Reshaping a minibinder against a WYL domain-containing protein

The target, a WYL domain-containing protein from Aminicella lysinilytica: MIDAVSSSRFITREKSDILIRKLSGFASKYDAEKLVRHIYTAERLKSANAGIYYIVDCITDSINEEKKVQFQYSDYTAEKVKVLRHDGELYVVSPYALIWDDNHYYMVGYYDKREDINVFRVDRINGLEISDERAVLAPASFNIDDFAQQVFNMFTGEKQEVILECHNDLMKSVIDQFGEDVVTWKITADTFRTKAYVCTSQTFYSWVFQFAGKMKLISPGPVVEEYKKMLEKALMHMSI

The starting binder, 70 residues long: MKRKLTNGEVFFLFQYVIEYYKEIYGKGSREYQIFKAEANSLLRETMKMKLTLKEVIAIIIKFLKEWRNR

Folding the sequences together gives this model.
Amino acid sequence: MIDAVSSSRFITREKSDILIRKLSGFASKYDAEKLVRHIYTAERLKSANAGIYYIVDCITDSINEEKKVQFQYSDYTAEKVKVLRHDGELYVVSPYALIWDDNHYYMVGYYDKREDINVFRVDRINGLEISDERAVLAPASFNIDDFAQQVFNMFTGEKQEVILECHNDLMKSVIDQFGEDVVTWKITADTFRTKAYVCTSQTFYSWVFQFAGKMKLISPGPVVEEYKKMLEKALMHMSI
Amino acid sequence: MKRKLTNGEVFFLFQYVIEYYKEIYGKGSREYQIFKAEANSLLRETMKMKLTLKEVIAIIIKFLKEWRNR
């Protein structure tokens, strides 16, 4: 265990040093336009799209100028055909932030029609224009880092208490997830339970499922039933 | 004196870095989620500063060295 952990951290540090040296070389070797072209072609950044950078520039200008943007937004049909949502209606949004996650750019902003904060994929934005209209200011309670954590991480939404029953060898995983202060107690020689305060989301259920056979969701009853329904759906759609 | 980067160029550099660490840690890892959150926060601050390529890279290198030493 200790030797395996030390080896993993050594490999991570080595790879980090490689990137630091590459970046140092980039600064001395390239101007910005040449560097972008080099990374796209030679480093093969798979999700890079030069057209999206124009949209990113417009959105960031809109954020800095505190103005709304207008655009059409697309989705896909079951036939993988891109179609405009709401028959090409103009979306009016007050942008707050851009976030890169999992091969996509996302715009977070206040969507006038829904009167709430929404998330938009940048690659689905069409015909973006900056409006002369002043942006709706983010609520004083809004924190972009907290919002991004909630939307793009495992524990989003309102938290509630759950009880999990785990094989002993999962103690590290439970502590890594919930912290050293998480409540645990022994059940059998081979199992313990933990009481955790979580957002019961698709991400939470997926986390529980990765330990299937070693982790059980014990309570509360409604959460257990929701998880069971998810598992039954998955089992029912299995072919072969 | 070298020109200031556009926000798209700054974003592109941070995208490159974030994707590099995704490959190291894995998409679902706690380490990547923390790294991604901190890198996105630094990106937002950096875009406000109107910096040259060398200045942005220096900021990124400082961040990566501090991250490495954790």
């Amino acid at each position: 265990m200790i030797d395996a952990v030390s080896s993993s951290r050594f490999i991570t540090r080595e790879k980090s040093d490689i990137l630091i040296r590459k970046l140092s070389g980039f600064a001395s070797k390239y101007d910005a336009e040449k560097l972008v072209r080099h990374i796209y072609t030679a480093e093969r950044l798979k999700s890079a799209n030069a057209g999206i950078y124009y949209i990113v520039d417009c959105i960031t200008d809109s954020i800095n100028e505190e103005k709304k943007v207008q655009f059409q937004y697309s989705d896909y049909t079951a036939e993988k055909v891109k179609v405009l949502r709401h028959d090409g209606e103009l979306y009016v949004v007050s942008p707050y932030a851009l976030i890169w996650d999992d091969n996509h750019y996302y715009m977070v902003g206040y969507y006038d029609k829904r009167e709430d904060i929404n998330v938009f994929r940048v690659d689905r934005i069409n015909g973006l224009e900056i409006s002369d209209e002043r942006a709706v200011l983010a609520p004083a309670s809004f924190n972009i880092d907290d919002f991004a954590q909630q939307v793009f991480n495992m524990f989003t939404g309102e938290k509630q208490e759950v009880i999990l029953e785990c094989h002993n060898d999962l103690m590290k995983s439970v502590i890594d997830q919930f912290g050293e202060d998480v409540v645990t107690w022994k059940i059998t020689a081979d199992t313990f339970r933990t009481k955790a305060y979580v957002c019961t989301s698709q991400t939470f259920y997926s986390w529980v499922f990765q330990f299937a056979g070693k982790m059980k969701l014990i309570s509360p009853g409604p959460v257990v039933e929701e998880y069971k329904k998810m598992l039954e759906k998955a089992l029912m759609h299995m072919s072969i | 004196m070298k020109r200031k980067l556009t926000n798209g160029e700054v974003f592109f550099l941070f995208q490159y870095v974030i994707e590099y660490y995704k490959e190291i840690y894995g998409k679902g890892s706690r380490e990547y989620q923390i790294f991604k959150a901190e890198a996105n926060s630094l990106l937002r601050e950096t875009m406000k500063m109107k910096l040259t390529l060398k200045e942005v890279i220096a900021i990124i290198i400082k961040f990566l060295k501090e991250w490495r030493n954790r």

The binder has three helices. The first lies across target Val56, Leu98, Trp100 and Tyr105 and reaches toward Leu19. The second meets target Asp101, Ile144 and Asp145, and the third rests against target Ile20, Leu23 and Leu35. Below, residues belong to the binder unless assigned to the target.

All structures here are computed, and so are the binding effects inferred from them; nothing is measured. Each variant is compared with the parent, the best design so far.

1. Glu9Arg/Leu53Trp, in helices 1 and 3, is predicted to be tolerated, with no net gain. Arg9 forms a salt bridge with target Glu33, and Trp53 extends the leucine's packing to target Phe26, Ala27, Tyr30 and Ala32. However, Tyr16 and Ile57 lose touch with target Phe26, so the large ring may simply trade one contact for another. The parent stays.

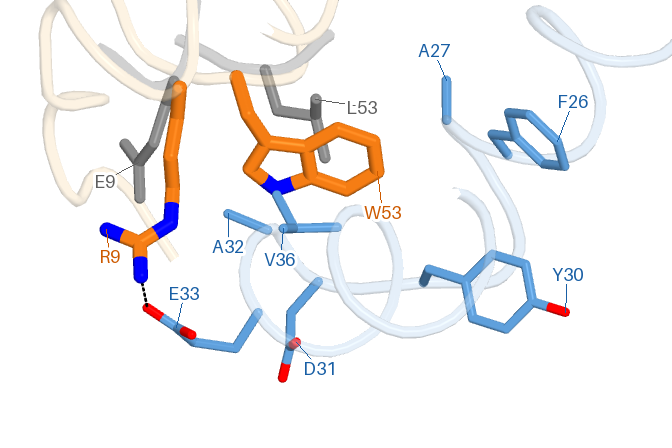
Glu9Arg/Leu53Trp near target Phe26, Tyr30 and Glu33, with old side chains gray, new ones orange and target residues blue. Dashes in these pictures mark polar contacts in a single prediction; the text goes by what most predictions agree on, which may be fewer bonds.

2. Phe12Leu/Tyr16Ala, both in helix 1, is predicted to bind more weakly. Leu12 no longer reaches target Leu45. Tyr16 lies against target Leu19, Leu23, Phe26 and Ile39 and hydrogen-bonds to Glu43, whereas alanine only grazes Ile39. Shrinking both rings probably leaves this greasy surface underfilled, and neither edit is kept.

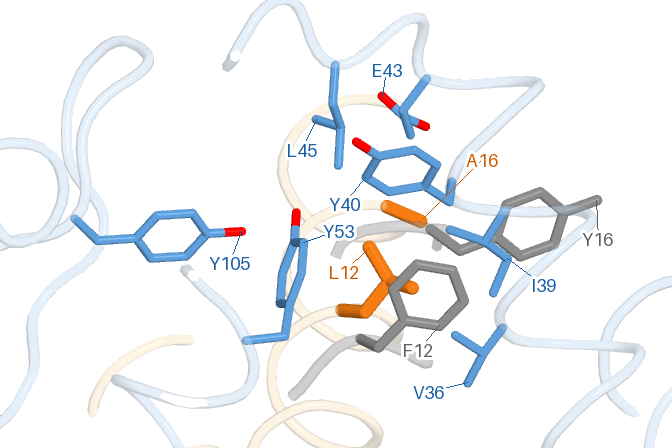
Phe12Leu/Tyr16Ala beside target Ile39, Glu43, Leu45 and Tyr53.

3. Tyr16Ile/Tyr21Ser, also in helix 1, is expected to hurt. In the parent both rings touch target Leu19, and Tyr21 hydrogen-bonds to target Ser16. The variant cannot be placed reliably on the target, so it has no contacts to interpret. It is dropped.

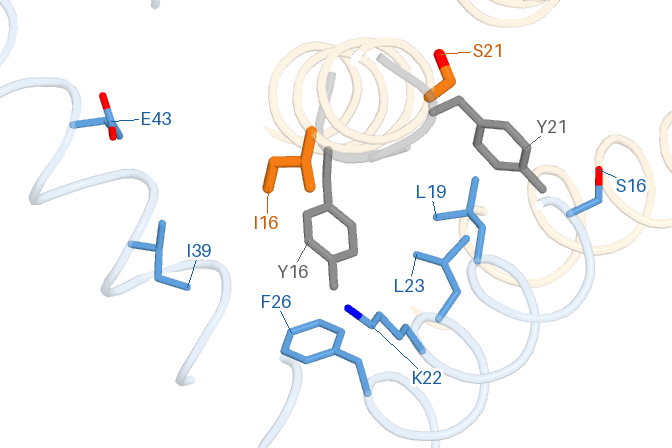
Tyr16Ile/Tyr21Ser with target Ser16, Leu19, Phe26 and Glu43.

4. Phe11Met/Leu64Ile, in helices 1 and 3, is predicted to be advantageous. Met11 keeps the phenylalanine's packing against target Val56, Leu98 and Tyr105 and adds a backbone hydrogen bond to Tyr105. Ile64, like leucine, touches target Leu19 and Ile20. Flexible methionine may fit its site more comfortably, but the edits cannot be separated. This variant becomes the parent.

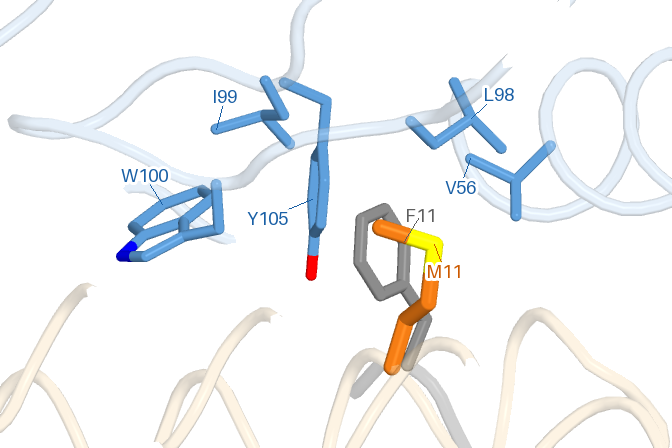
Phe11Met among target Val56, Leu98, Trp100 and Tyr105.

5. Asn7Ser/Tyr20Glu, in helix 1, leaves predicted binding about the same. Ser7 still rests on target Thr60 but loses the hydrogen bond to it. Glu20 gives up the tyrosine's packing and hydrogen bond with target Lys15, while gaining a salt bridge with target Arg44 that may compensate. The parent is unchanged.

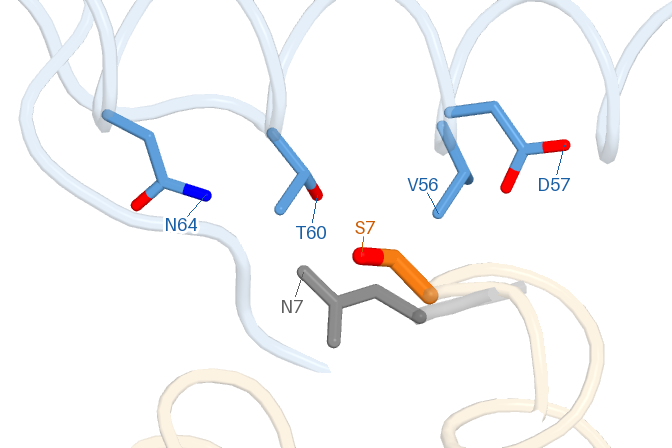
Asn7Ser beside target Asp57 and Thr60.

6. Tyr16Val/Ile64His, in helices 1 and 3, is predicted to be severely damaging. Of the tyrosine's partners, Val16 retains only target Ile39. His64 leaves target Leu19 and Ile20 for Phe26, and the binder shifts. Removing a large ring while putting a polar group on a hydrophobic patch plausibly unseats it. Both edits are discarded.

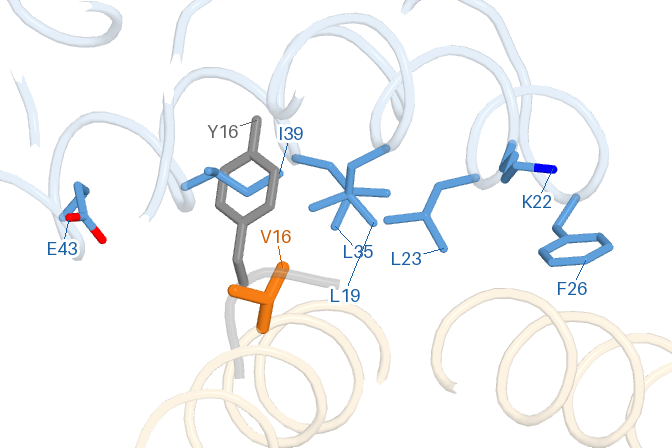
Tyr16Val facing target Leu19, Leu23, Phe26 and Ile39.

7. Lys22Met, in helix 1, is predicted to be neutral. The salt bridge to target Asp102 disappears, and methionine finds no lasting partner. Lys36 picks up Asp102, which may explain why the loss costs so little. Lys22 is retained.

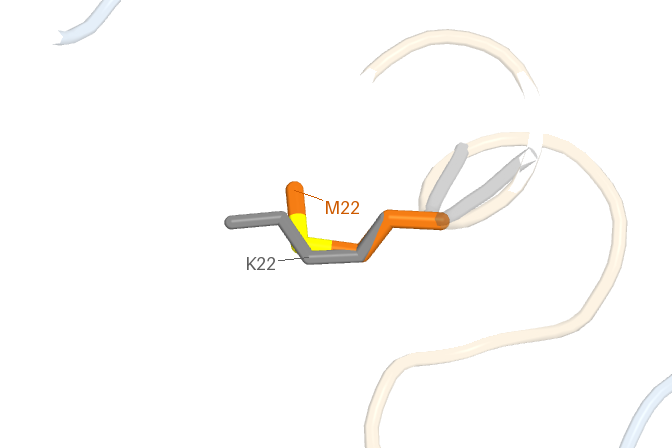
Lys22Met, with the old binder laid onto the new pose and no target residue near enough to draw.

8. Lys27Pro/Ile64Ala, in the loop after helix 1 and in helix 3, is expected neither to help nor to hurt. Pro27 abandons the lysine's salt bridge with target Asp102, and Ala64 touches target Ile20 but no longer Leu19. Neither that bridge nor bulk at position 64 seems essential. The parent stands.

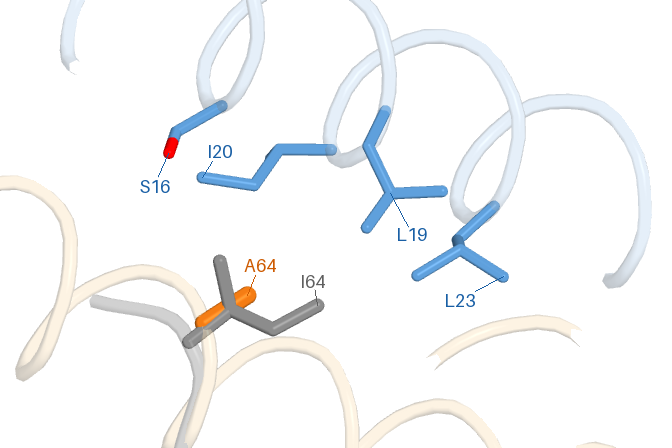
Ile64Ala near target Leu19 and Ile20.

9. Gly8Ile/Tyr20Met, in helix 1, is predicted to destabilize the complex. Ile8 gains packing against target Tyr53 and Val56 but loses the glycine's backbone hydrogen bond to target Asp57. Met20 keeps target Leu19 and lets go of Lys15. The added hydrophobic contact apparently does not repay the lost hydrogen bonds, and the pair is set aside.

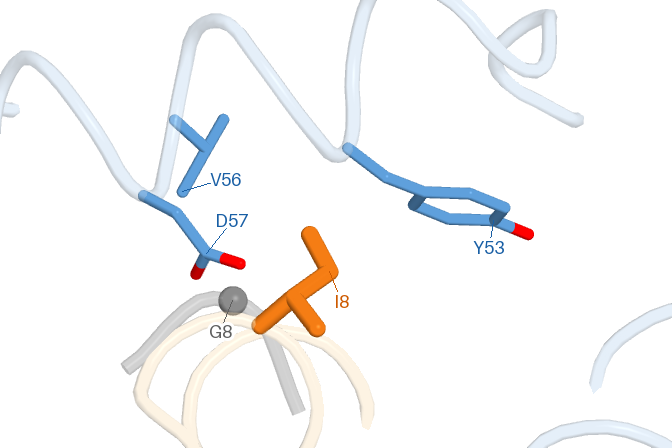
Gly8Ile against target Tyr53, Val56 and Asp57.

10. Tyr21Met, in helix 1, is predicted to be tolerated. Methionine only brushes target Leu19 and loses the hydrogen bond to target Ser16, which Arg68 now supplies. Tyr21 thus looks replaceable, although without a gain it stays.

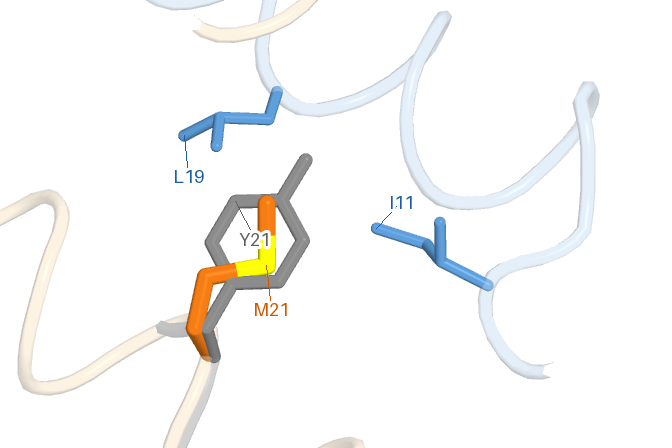
Tyr21Met near target Ile11 and Leu19, with the old binder laid onto the new pose.

11. Arg44Lys, in helix 2, is predicted to weaken binding. Lysine preserves the salt bridge with target Asp145 but not the packing against target Ile144. Charge alone therefore seems insufficient, and arginine's broad, flat guanidinium group probably supplies useful surface. Arg44 remains.

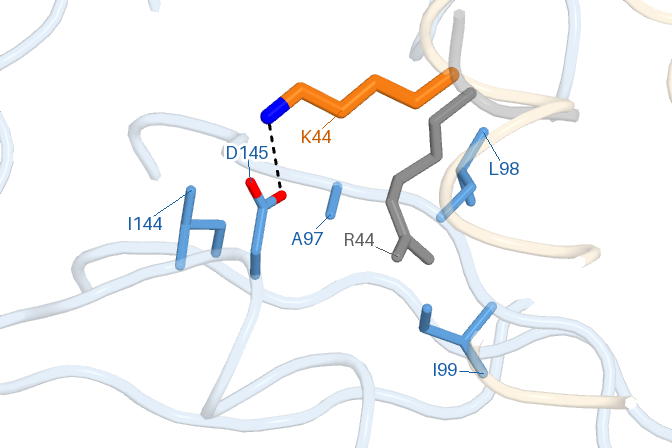
Arg44Lys beside target Ile144 and Asp145.

12. Ile18Met, in helix 1, makes little predicted difference. Either side chain packs against target Trp100. New contacts between helix 2 and target Met154 and Phe155 may offset the lost hydrogen bond from Glu19 to target Trp100. The edit is not carried forward.

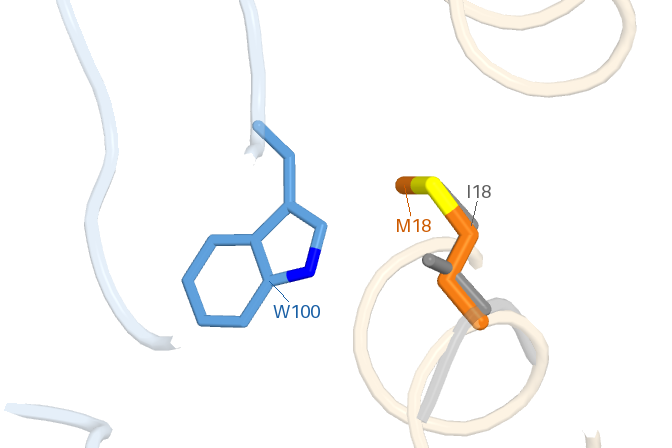
Ile18Met against target Trp100.

13. Tyr20Val/Gln33Val, in helices 1 and 2, is expected to hurt. Position 33 only skims target Asn153 either way. Val20 keeps target Leu19 but loses Lys15, without the new salt bridge that glutamate found. That makes position 20 the likelier cause, and the parent is kept.

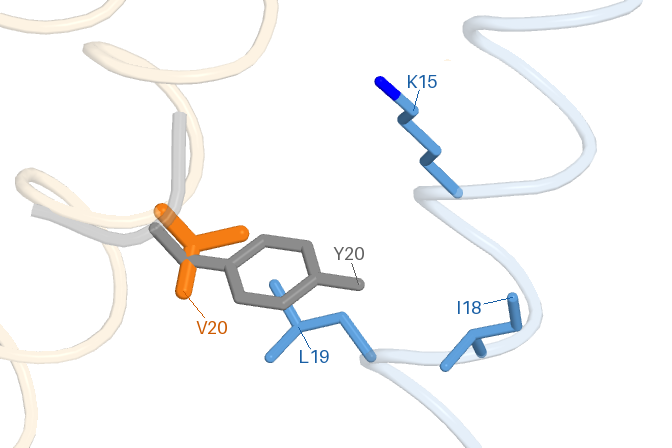
Tyr20Val near target Lys15, Ile18 and Leu19.

14. Asn7Ser/Leu43Met, in helices 1 and 2, is predicted to stabilize the complex. Ser7 keeps the backbone hydrogen bond to target Asp57, though not the hydrogen bond to Thr60. Met43 lightly touches target Leu98 and Trp100, where leucine had no steady contact, and Arg44 gains a hydrogen bond to the backbone of target Leu98. Helix 2 may sit better, but neither edit is tested alone. Both enter the new parent.

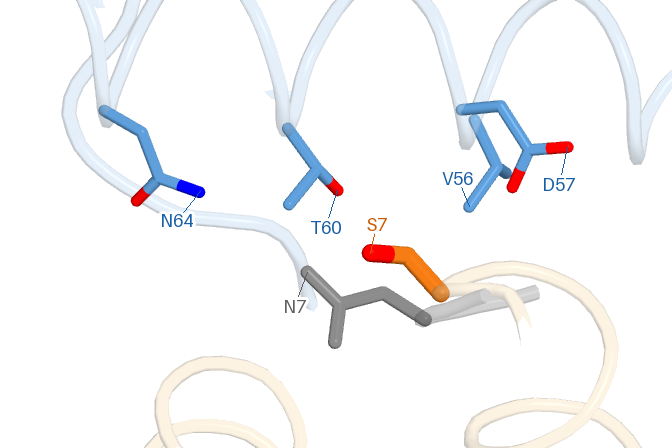
Asn7Ser with target Val56, Asp57, Thr60 and Asn64.

15. Lys36Val/Asn40Gln, in helix 2, is predicted to be damaging. Val36 exchanges the salt bridge with target Asp101 for packing on target Trp100. Gln40 preserves the asparagine's hydrogen bond to the Trp100 backbone and also packs there, while Glu19 loses its hold on that residue. The missing charge pair or crowding around the ring could be responsible. Neither edit is adopted.

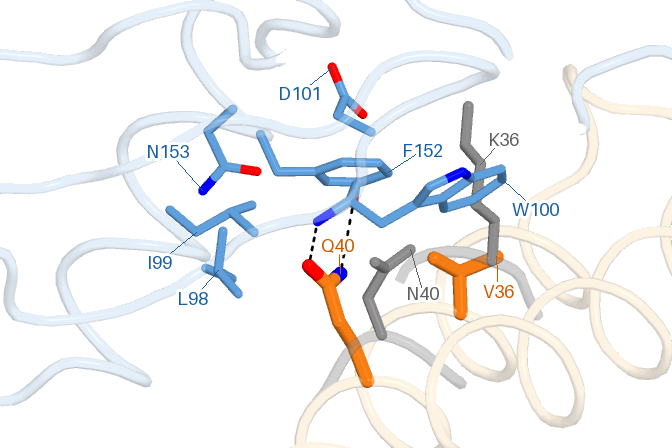
Lys36Val/Asn40Gln near target Trp100, Asp101 and Phe152.

16. Ser7Glu/Met11Phe, in helix 1, is predicted to bind far more weakly. Glu7 hydrogen-bonds to target Asn64, but loses the backbone bond to target Asp57 and brings negative charge close to Asp57 and Asp61. Phe11, the original residue, keeps the methionine's partners and adds target Trp100. Repulsion is the likelier culprit, though the reversion may contribute. The parent stays.

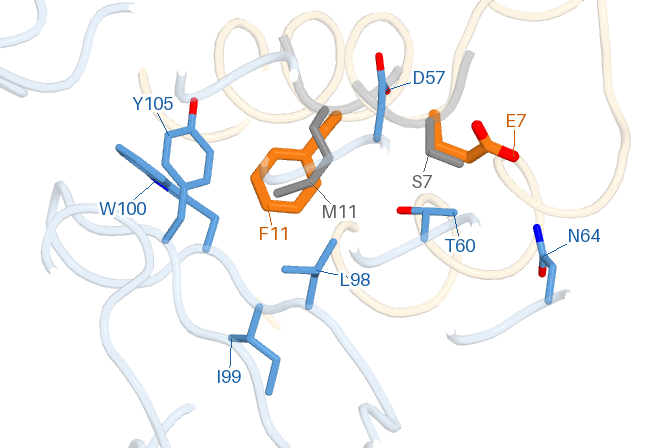
Ser7Glu/Met11Phe with target Asp57, Thr60, Asn64, Leu98 and Trp100.

17. Asn40Ile, in helix 2, is predicted to destabilize the complex. Isoleucine cannot make the side-chain hydrogen bond to the backbone of target Trp100 and touches target Phe152 instead. The binder shifts, and Ser7 and Gly8 release target Asp57. Asn40 apparently helps position the whole binder, and it is retained.

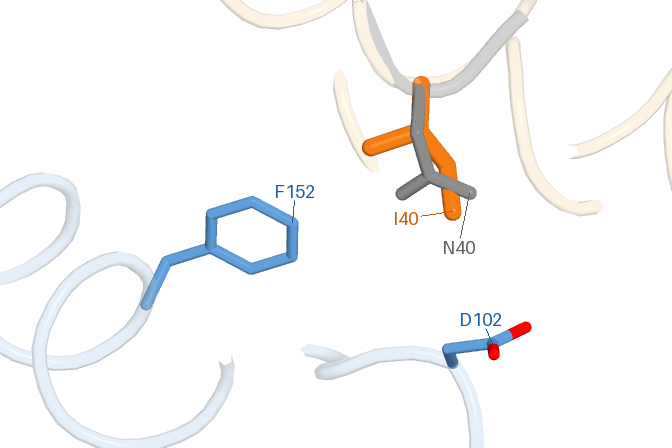
Asn40Ile near target Asp102 and Phe152, with the old binder laid onto the new pose.

18. Gln15Ala, in helix 1, is predicted to bind more tightly. Alanine gives up hydrogen bonds to target Ser47, Tyr105 and the Lys46 backbone, along with packing on Leu45, and keeps only Trp100. Meanwhile Met11 gains target Ile99 and Trp100, and Lys36 hydrogen-bonds to the backbone of target Phe152. The smaller side chain may let its neighbors settle closer, and the glutamine's bonds may not have repaid the cost of burying its amide. The edit is kept.

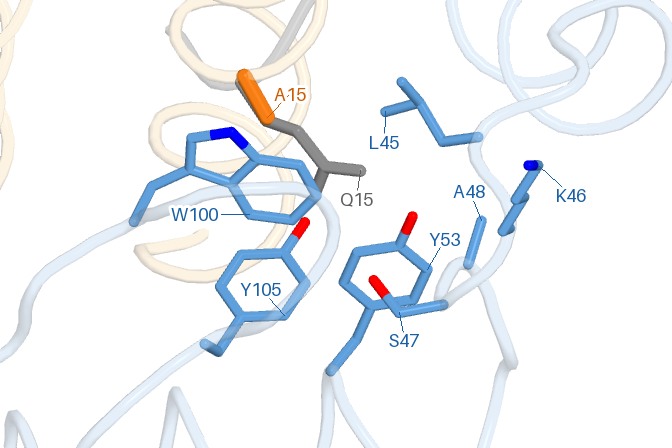
Gln15Ala among target Leu45, Ser47, Trp100 and Tyr105.

The best design carries Asn7Ser/Phe11Met/Gln15Ala/Leu43Met/Leu64Ile. Its interface is modelled with confidence, and it is predicted to bind far more tightly than the starting binder.

Its sequence: MKRKLTSGEVMFLFAYVIEYYKEIYGKGSREYQIFKAEANSLMRETMKMKLTLKEVIAIIIKFIKEWRNR

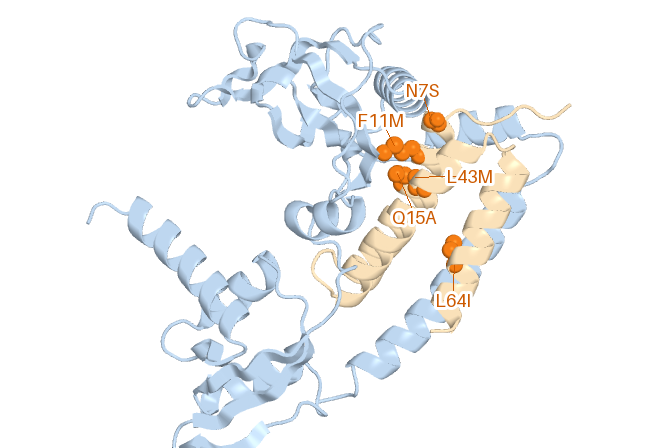
The final complex, with the target pale blue, the binder pale orange and side chains that differ from the start as orange spheres.

The predictions favor close hydrophobic packing around target Leu98, Trp100 and Tyr105, with methionine at binder position 11 and a small residue at 15. They also favor aromatic rings at 12 and 16 over the patch around target Phe26, Ile39 and Leu45, although these are only replaced in paired edits. Nonpolar side chains on helix 3 cover target Ile20 and Leu23.

The preferred polar anchors are Asn40 on the backbone of target Trp100 and Arg44 at target Ile144 and Asp145. Paired edits more tentatively support Ser7 and Gly8 beside target Asp57, Lys36 at target Asp101, and a residue at 20 that can make a polar contact. Positions 18, 21, 22 and 27 appear more forgiving. The models argue against negative charge at 7, shrinking Tyr16, a hydrophobic residue at 40 and possibly histidine at 64. Extra contacts alone do not reliably improve predicted binding.